# Mutations in an antibody Fv directed at the RQC P-site tRNA stabilizing factor

## The starting design

The starting design is an antibody Fv positioned against the bacterial RQC P-site tRNA stabilizing factor. Nothing described here has been made or assayed, and all structures and effects on binding are computed predictions.

Target sequence: MRLDKYLKVSRLIKRRPVANEACDAGRITVNGKVAKASLNVKVGDVIEITFGDKKVKVEVLSIEETYKKEEAKELYKVL

Starting design: VH: EVKLVESGGGLVKPGGSLKLSCTASGISLSNHFLSWVRQIPEKRLEWVASINVYGSISYPDSVKGRFTISRDNVRNILYLQMSSLRSEDTALYYCARGRELNYWGQGTLVTVSS VL: DIVMTQAAFSNPVTLGTSASISCRSTKSLLDDEGNTFLYWYLQKPGQSPQLLIYQGSELASGVPDRFSSSGSGTDFTLRISRVEAEDVGVYYCAQRLDTPRTFGGGTKLEIK

Modelled complex:
């Protein structure tokens, strides 16, 4: 699954175009490296997202697609 | 290719117990949503258990307290421990992977009869 | 619980013609984000169910585009264009908006 889609499906970033822009701006790292929106996310990857003055760090638990809002948090573990 | 195979079904008396297994090959059960669904032959399908990626478990009221879903990610096996079995539990039991029930096994028959 | 209702039989169809299968739910399957939690499964004779349609109208992997699903809210139709012999079986609608997930009683597709 592409990183931009994963961020949207997991609801870490609400909109896919916003996720794309965050990747282009260097605000998203995967396993410590700035990541492109096209990166294939794998289970066990560590994603760090910078939201202005806030940072969110997660471990990918599942790349299984989900559509239910309440299930989106099942895709990752907050570190 | 991708295969889910249930086992452990059989004839059991009311009040008895059975443990079903679902073995997977060509497909990982780890980090996936897993379910058990049962079917009275050629009749209604009924969801009976699910387990999410965190290990959170859900049951319908019809089996709650009697059935226990569990998984062994190392062996790639899904289980259903059934106890206090009733005649209405007689069905073909399928395991399934995915939130949309994307992959199904072939089923194992459980018959609860005097 | 959301009740899903289907007729037990479709009208028999001639091979190569279109078939339609109806499904109704006791509650709208649309969530507050515009997702429709309607699903279709096919059970061919002697086989387990297989996913055909998810999220209202999305085709599952490997399902030919002669299958489609339409409808909104509480009324849904699975359409099969150019029916083939391998389409014979029982078609189940299902919902996943609410727990418990529930299935319709199934509609048997019959060839003339």
């Amino acid at each position: 699954m592409r990183l931009d889609k994963y961020l949207k499906v997991s609801r870490l970033i609400k909109r896919r175009p916003v996720a794309n822009e965050a990747c282009d701006a260097g605000r998203i790292t995967v396993n410590g490296k700035v990541a492109k929106a096209s990166l294939n996310v794998k289970v066990g990857d560590v994603i760090e997202i910078t939201f202005g003055d806030k940072k969110v760090k997660v471990e990918v638990l599942s790349i299984e697609e989900t559509y239910k809002k309440e299930e989106a948090k099942e895709l990752y573990k907050v570190l | 290719e991708v295969k889910l195979v249930e086992s452990g079904g059989g004839l059991v008396k009311p009040g008895g117990s059975l443990k079903l297994s679902c073995t997977a090959s060509g497909i990982s059960l780890s980090n996936h949503f897993l379910s058990w669904v049962r079917q009275i032959p050629e009749k209604r399908l009924e969801w009976v258990a699910s387990i999410n990626v965190y290990g959170s478990i859900s049951y319908p009221d019809s089996v709650k307290g009697r059935f226990t879903i569990s998984r062994d990610n190392v062996r790639n096996i899904l289980y259903l421990q059934m106890s206090s079995l009733r005649s209405e539990d007689t069905a073909l039991y399928y395991c399934a992977r995915g939130r949309e029930l994307n992959y199904w096994g072939q089923g194992t028959l459980v018959t609860v009869s005097s | 619980d959301i009740v899903m209702t289907q007729a037990a039989f479709s009208n028999p169809v001639t091979l190569g013609t279109s078939a339609s299968i109806s499904c109704r739910s006791t509650k709208s399957l649309l969530d507050d984000e515009g997702n429709t939690f309607l699903y279709w499964y096919l059970q061919k004779p002697g086989q387990s169910p297989q996913l055909l349609i998810y999220q209202g109208s999305e085709l599952a992997s490997g399902v030919p585009d002669r299958f489609s699903s339409s409808g909104s809210g509480t009324d849904f139709t699975l359409r099969i264009s150019r029916v083939e012999a391998e389409d014979v079986g029982v078609y189940y609608c299902a919902q996943r908006l609410d727990t418990p997930r529930t299935f319709g009683g199934g509609t048997k597709l019959e060839i003339k």

Binder residues carry the prefix H: (heavy chain) or L: (light chain), and residues without a prefix belong to the target. Numbering is sequential along each chain and follows no antibody scheme.

The Fv sits over a target loop running from L61 to K68 and the helical residues that follow it. The heavy chain covers the hydrophobic V43 and L61 and an acidic cluster of E64, E71 and E74, into which H:R99 reaches. The light chain meets Y67, K68, E71 and, from another loop, R11. Each variant is built on and compared with the working design, the best one so far.

## H:E100R

H:E100, in CDR-H3, only grazes Y67. After H:E100R, the binder likely binds as before, and the working design stays as it is.

The arginine forms a salt bridge with E65, and the H:R99 backbone gains a hydrogen bond to E64. Meanwhile, H:H32 loses its hydrogen bond to E64 and L:Y54 its packing against Y67. The gains and losses may simply cancel.

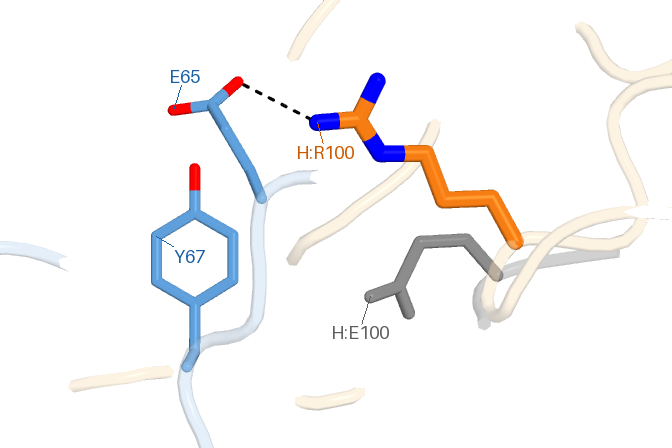
H:E100R beside target E65 and Y67, with the old side chain in gray, the new one in orange and target residues in blue. Here and below, any dashes link polar atoms that lie close in one sampled model; the discussion ignores those that don't recur across predictions.

## H:F33Y + H:R99K

H:F33, in CDR-H1, hydrogen-bonds to E64 through its backbone. H:R99, in CDR-H3, rests against T66 and forms salt bridges with E64, E71 and E74. Once both mutations are made, the predicted interaction with the target is essentially preserved, and the pair is not carried forward.

The tyrosine keeps the backbone bond. The lysine lies along T66 and E71 and still pairs with E71 and E74, but no longer with E64. H:V53 also slips off L61. In this pairing, a smaller cationic group appears to serve the acidic cluster about as well as arginine.

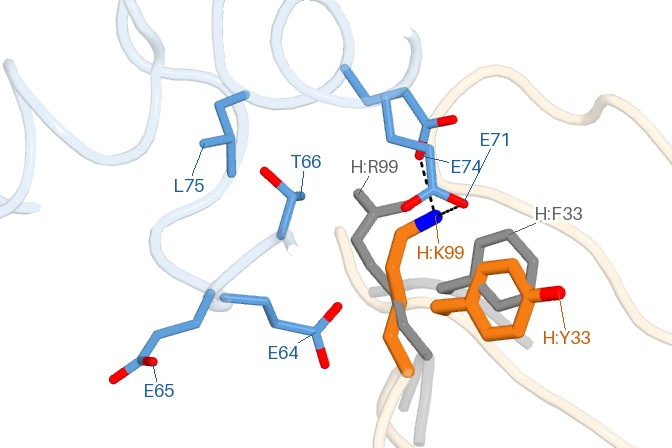
H:F33Y + H:R99K with target E64, T66, E71 and E74.

## H:N31T

H:N31, in CDR-H1, touches V43 and L61 and hydrogen-bonds to the L61 backbone, while its own backbone bonds to S62. H:N31T is evaluated for its effect on binding, and the computed call is favorable. It enters the working design.

Threonine keeps the V43 contact and the S62 bond but gives up L61. The hydrogen bonds from H:H32 and H:F33 to E64 also disappear, as does that from H:Y54 to the K73 backbone. A small, branched side chain bearing a methyl group may suit the neighborhood of V43, but the contacts do not explain the gain.

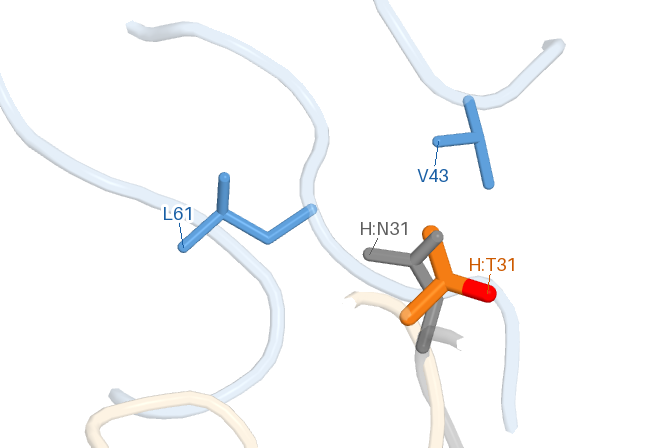
H:N31T with target V43 and L61.

## L:F37I

The ring of L:F37, in CDR-L1, lies against Y67 and K68. The predicted affinity of the L:F37I variant is lower than that of the working design, so the phenylalanine stays.

Isoleucine makes no lasting contact with the target, and H:V53 loses L61. New contacts from the H:R99 backbone to E64 and from L:E33 to K69 do not compensate. A shorter, branched side chain probably cannot replace the flat surface that phenylalanine offers a tyrosine ring and the aliphatic part of a lysine.

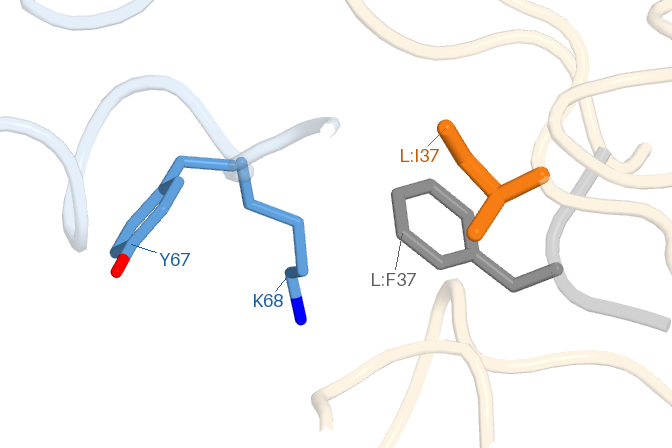
L:F37I with target Y67 and K68.

## L:L97S

L:L97, in CDR-L3, contacts K68 through a backbone hydrogen bond. The L:L97S form is expected to grip the target about as tightly as the working design and is not adopted.

Serine makes the same bond, and nothing else shifts. Because the contact belongs to the main chain, exchanging a hydrophobic side chain for a small polar one presumably matters little.

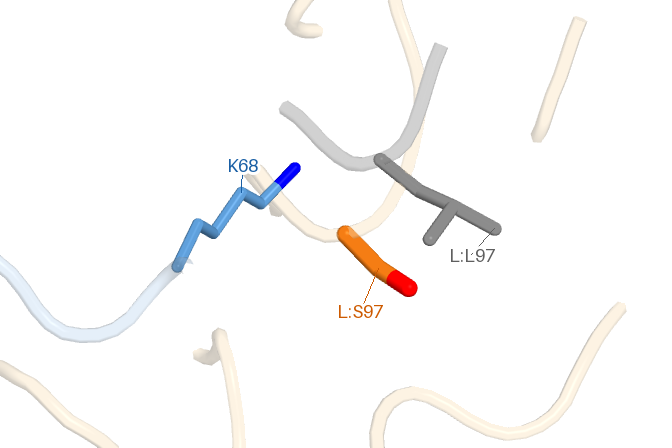
L:L97S with target K68.

## H:F33Y

In the working design, which now carries H:T31, H:F33 only brushes E64 and E74. After H:F33Y alone, the binder likely binds much as before, and phenylalanine is retained.

The tyrosine makes only marginal contact with E64. Its added hydroxyl finds no steady partner among the nearby carboxylates, which would account for the lack of effect.

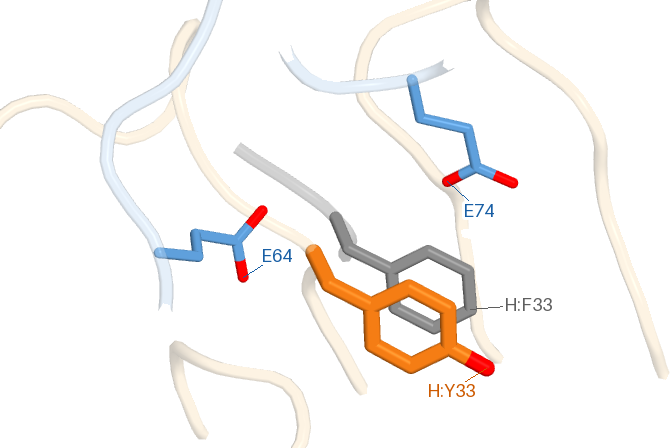
H:F33Y with target E64 and E74.

## L:E33W

L:E33, in CDR-L1, forms a salt bridge with R11. Once L:E33W is made, the modelled interaction with the target is undermined, and the mutation is dropped.

Tryptophan lies against R11 but cannot pair with its charge. On the heavy chain, H:F33 regains its backbone bond to E64 and H:Y54 its contacts with K73, without rescuing the variant. The arginine seems better served by an opposite charge than by a large ring.

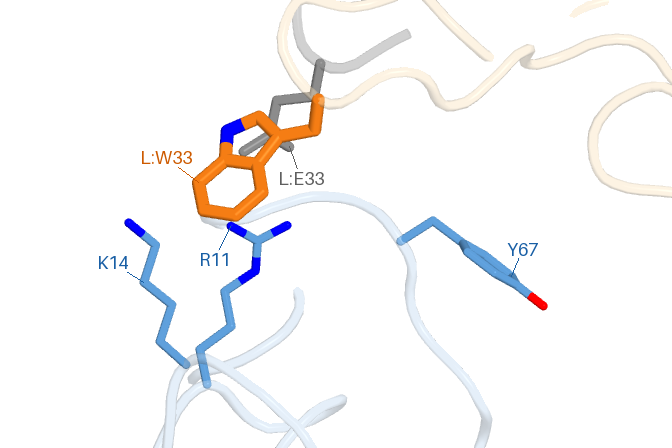
L:E33W with target R11, K14 and Y67.

## L:E33Y

Here tyrosine replaces the same glutamate, the salt-bridge partner of R11. The computed call on L:E33Y is unfavorable, and the glutamate remains.

Tyrosine holds no stable contact with the target, although the heavy chain picks up hydrogen bonds to E64 and the K73 backbone. Both aromatic replacements remove the salt bridge and both fare worse, whether or not the ring touches R11, which points to the negative charge as the useful feature.

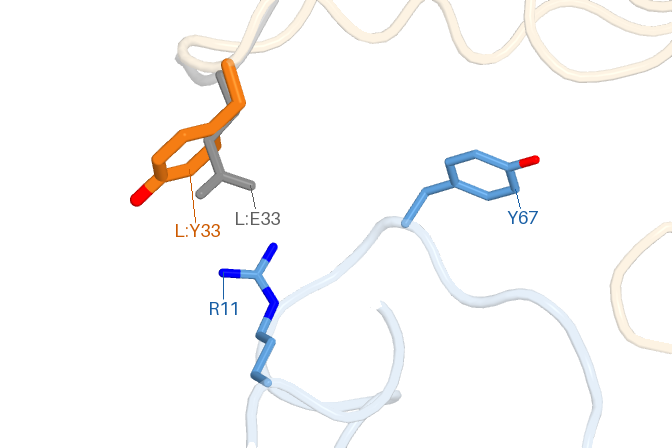
L:E33Y with target R11 and Y67.

## H:Y54W

H:Y54, in CDR-H2, sits against L61 and E74 and hydrogen-bonds to the backbone of Y76, a strand residue. The affinity of the H:Y54W variant is predicted to be about the same as that of the working design, which is left unchanged.

Tryptophan keeps L61 and E74, extends to K77 and bonds to the backbone of E74 in place of Y76. Its neighbor H:V53 loses contact with L61. The larger ring appears to exchange contacts without a net benefit.

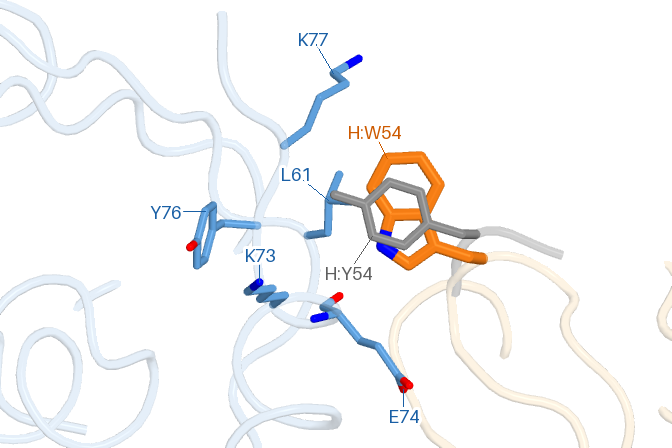
H:Y54W with target L61, E74, Y76 and K77.

## H:F33G + L:R96Y

H:F33 is at the fringe of E64 and E74. L:R96, in CDR-L3, forms a salt bridge with E71 and a backbone hydrogen bond to K68, whose like charge lies close by. The doubly mutated form is predicted to grip the target far less tightly and is discarded.

L:Y96 keeps the backbone bond and avoids the like-charge pairing, but meets E71 with only packing and a neutral hydrogen bond. H:G33 bonds to E64 through its backbone. Contacts with E64, K69 and K73 appear elsewhere, while H:V53 loses L61. The lost salt bridge may be costly, and glycine may leave a gap or loosen CDR-H1. Neither mutation is tried alone, so their shares are unknown.

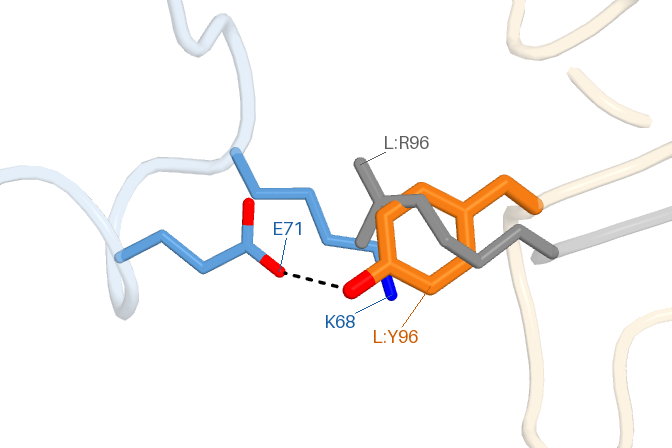
L:R96Y with target K68 and E71.

## H:Y54N

This variant replaces the tyrosine that touches L61 and E74 and bonds to the Y76 backbone with a much smaller residue. After H:Y54N, the binder likely binds as before, and the mutation is not kept.

Asparagine touches only E74, while the backbones of H:F33 and H:R99 gain hydrogen bonds to E64. With tryptophan and asparagine both tolerated, neither bulk nor an aromatic ring seems essential here.

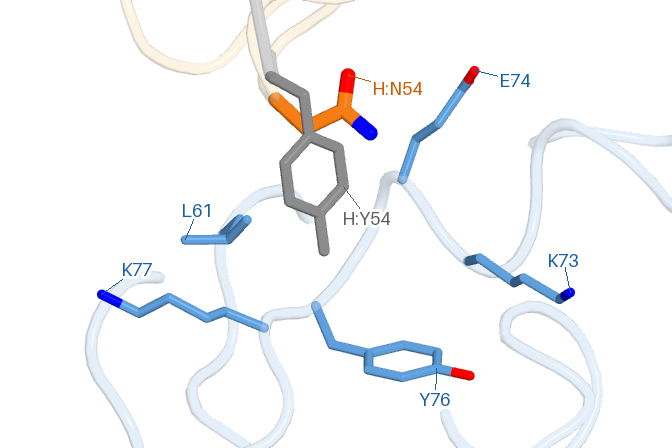
H:Y54N with target L61, E74 and Y76.

## H:V53I + L:Y54I

H:V53, in CDR-H2, rests on L61, and the framework residue L:Y54 only skims E65 and Y67. Once both become isoleucine, the interaction is predicted to weaken, and neither change is kept.

H:I53 reaches S62 as well as L61, and L:I54 remains marginal. H:Y54 loses its bond to the Y76 backbone, while new contacts join the H:R99 backbone to E64, H:E100 to E65, and L:E58 to K5 by a salt bridge. The binder may be sitting differently, but the contacts neither explain the decline clearly nor assign it to one mutation.

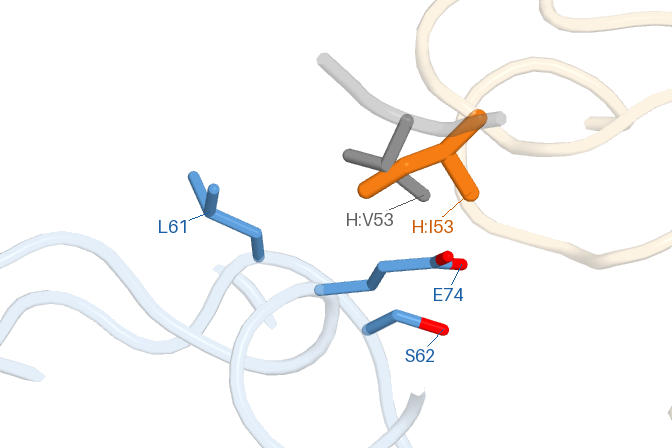
H:V53I with target L61, S62 and E74.

## L:F37L

Leucine now replaces the phenylalanine that lies against Y67 and K68. The computed call on L:F37L is unfavorable, and the working design is unchanged.

Leucine makes only glancing contact with K68, and nearby L:N35 loses its hold on Y67. Added contacts with E64, K69 and K73 do not make up the difference. Together with the isoleucine result, this suggests that hydrophobicity is not enough and that the site needs the shape and reach of the ring.

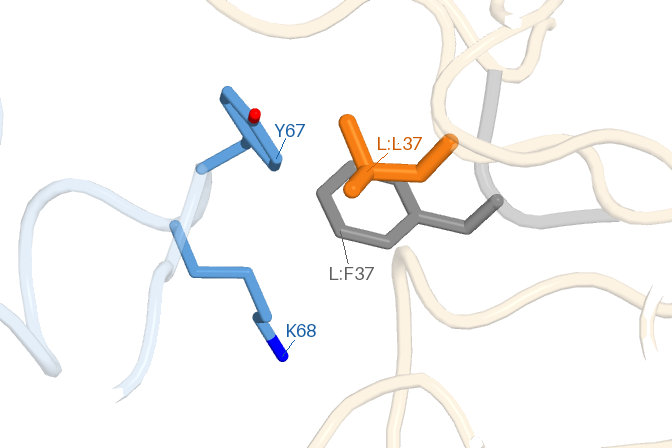
L:F37L with target Y67 and K68.

## H:F33K + H:R99Y

H:F33 has only slight contact with E64 and E74, while H:R99 lies along T66 and E71 and forms salt bridges with E71 and E74. The predicted affinity of the H:F33K + H:R99Y variant is higher than that of the working design, and both mutations are carried forward.

H:K33 forms a salt bridge with E71 and a backbone bond to E64. H:Y99 spreads over E64, T66 and E71, hydrogen-bonds to E74 and bonds to E64 through its backbone. L:R96 also settles against K68. In effect, the ring and the positive charge trade places with no change in net charge, and each plausibly fits its new site better. Neither mutation is isolated, so the credit belongs to the pair.

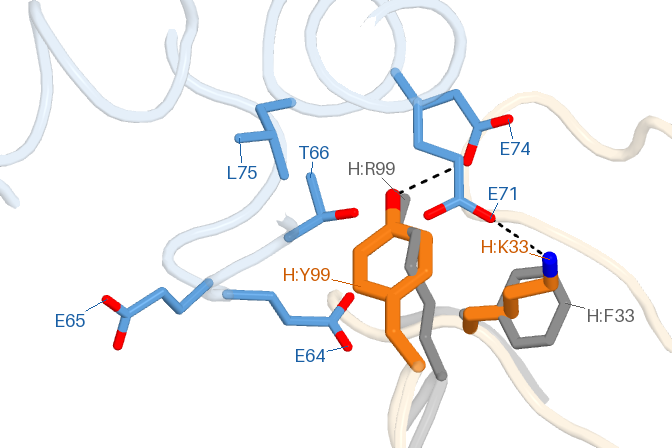
H:F33K + H:R99Y with target E64, T66, E71 and E74.

## H:Y54K

H:Y54 still touches L61 and E74 and bonds to the Y76 backbone. The H:Y54K form is expected to grip the target more tightly, and it becomes the working design.

Lysine preserves these contacts and adds a hydrogen bond to the K73 backbone. Its methylene chain can lie along L61 and E74 while its amino group donates to backbone carbonyls, a combination that may explain why it helps where tryptophan and asparagine do not. Its charge may also suit this acidic face, although no salt bridge is seen and the new background could contribute.

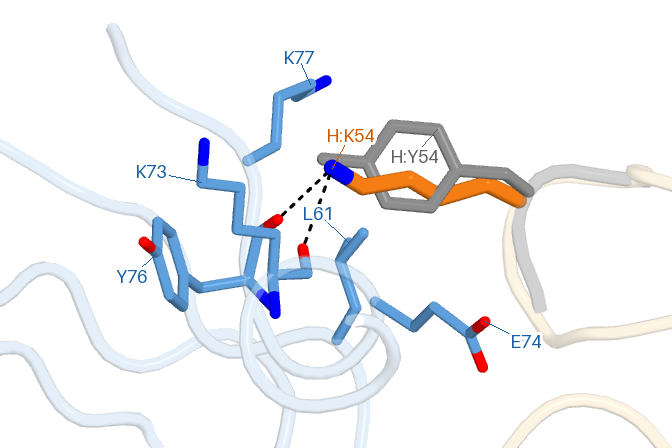
H:Y54K with target L61, K73, E74 and Y76.

## The final design

The best design carries H:N31T + H:F33K + H:Y54K + H:R99Y. It is predicted to bind far better than the starting design, and its interface is modelled with confidence. The light chain is unchanged in sequence, though L:D32 and L:E33 now form salt bridges with K69.

Final design: VH: EVKLVESGGGLVKPGGSLKLSCTASGISLSTHKLSWVRQIPEKRLEWVASINVKGSISYPDSVKGRFTISRDNVRNILYLQMSSLRSEDTALYYCARGYELNYWGQGTLVTVSS VL: DIVMTQAAFSNPVTLGTSASISCRSTKSLLDDEGNTFLYWYLQKPGQSPQLLIYQGSELASGVPDRFSSSGSGTDFTLRISRVEAEDVGVYYCAQRLDTPRTFGGGTKLEIK

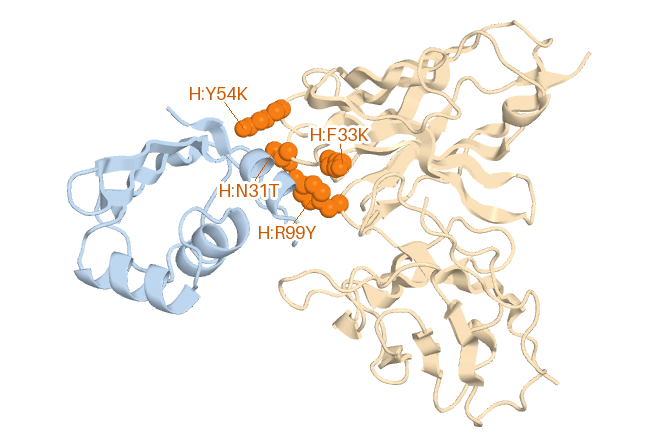
The whole final complex, with the target in pale blue, the binder in pale orange and side chains that differ from the start as orange spheres.

## What the target wants from a binder

Over the acidic cluster of E64, E71 and E74, the predictions favor lysine at H:33 together with tyrosine at H:99. They also favor threonine at H:31 beside V43, and lysine at H:54, within reach of the K73 and Y76 backbone. Placement seems to matter more than charge alone, since arginine at H:100 gains a salt bridge without a predicted benefit.

On the light chain, the predictions favor keeping an aromatic ring at L:37 against Y67 and K68, and an acidic side chain at L:33 facing R11 and K69. L:97 acts through its backbone and tolerates serine. Arginine at L:96, paired with E71, is prudent to keep, although its replacement is examined only alongside another mutation.

The changes to avoid, on these predictions, are aliphatic residues at L:37, aromatic residues at L:33, and the combinations H:F33G + L:R96Y and H:V53I + L:Y54I. Hydrogen bonds gained elsewhere are a poor guide, since they also appear in variants predicted to bind more weakly.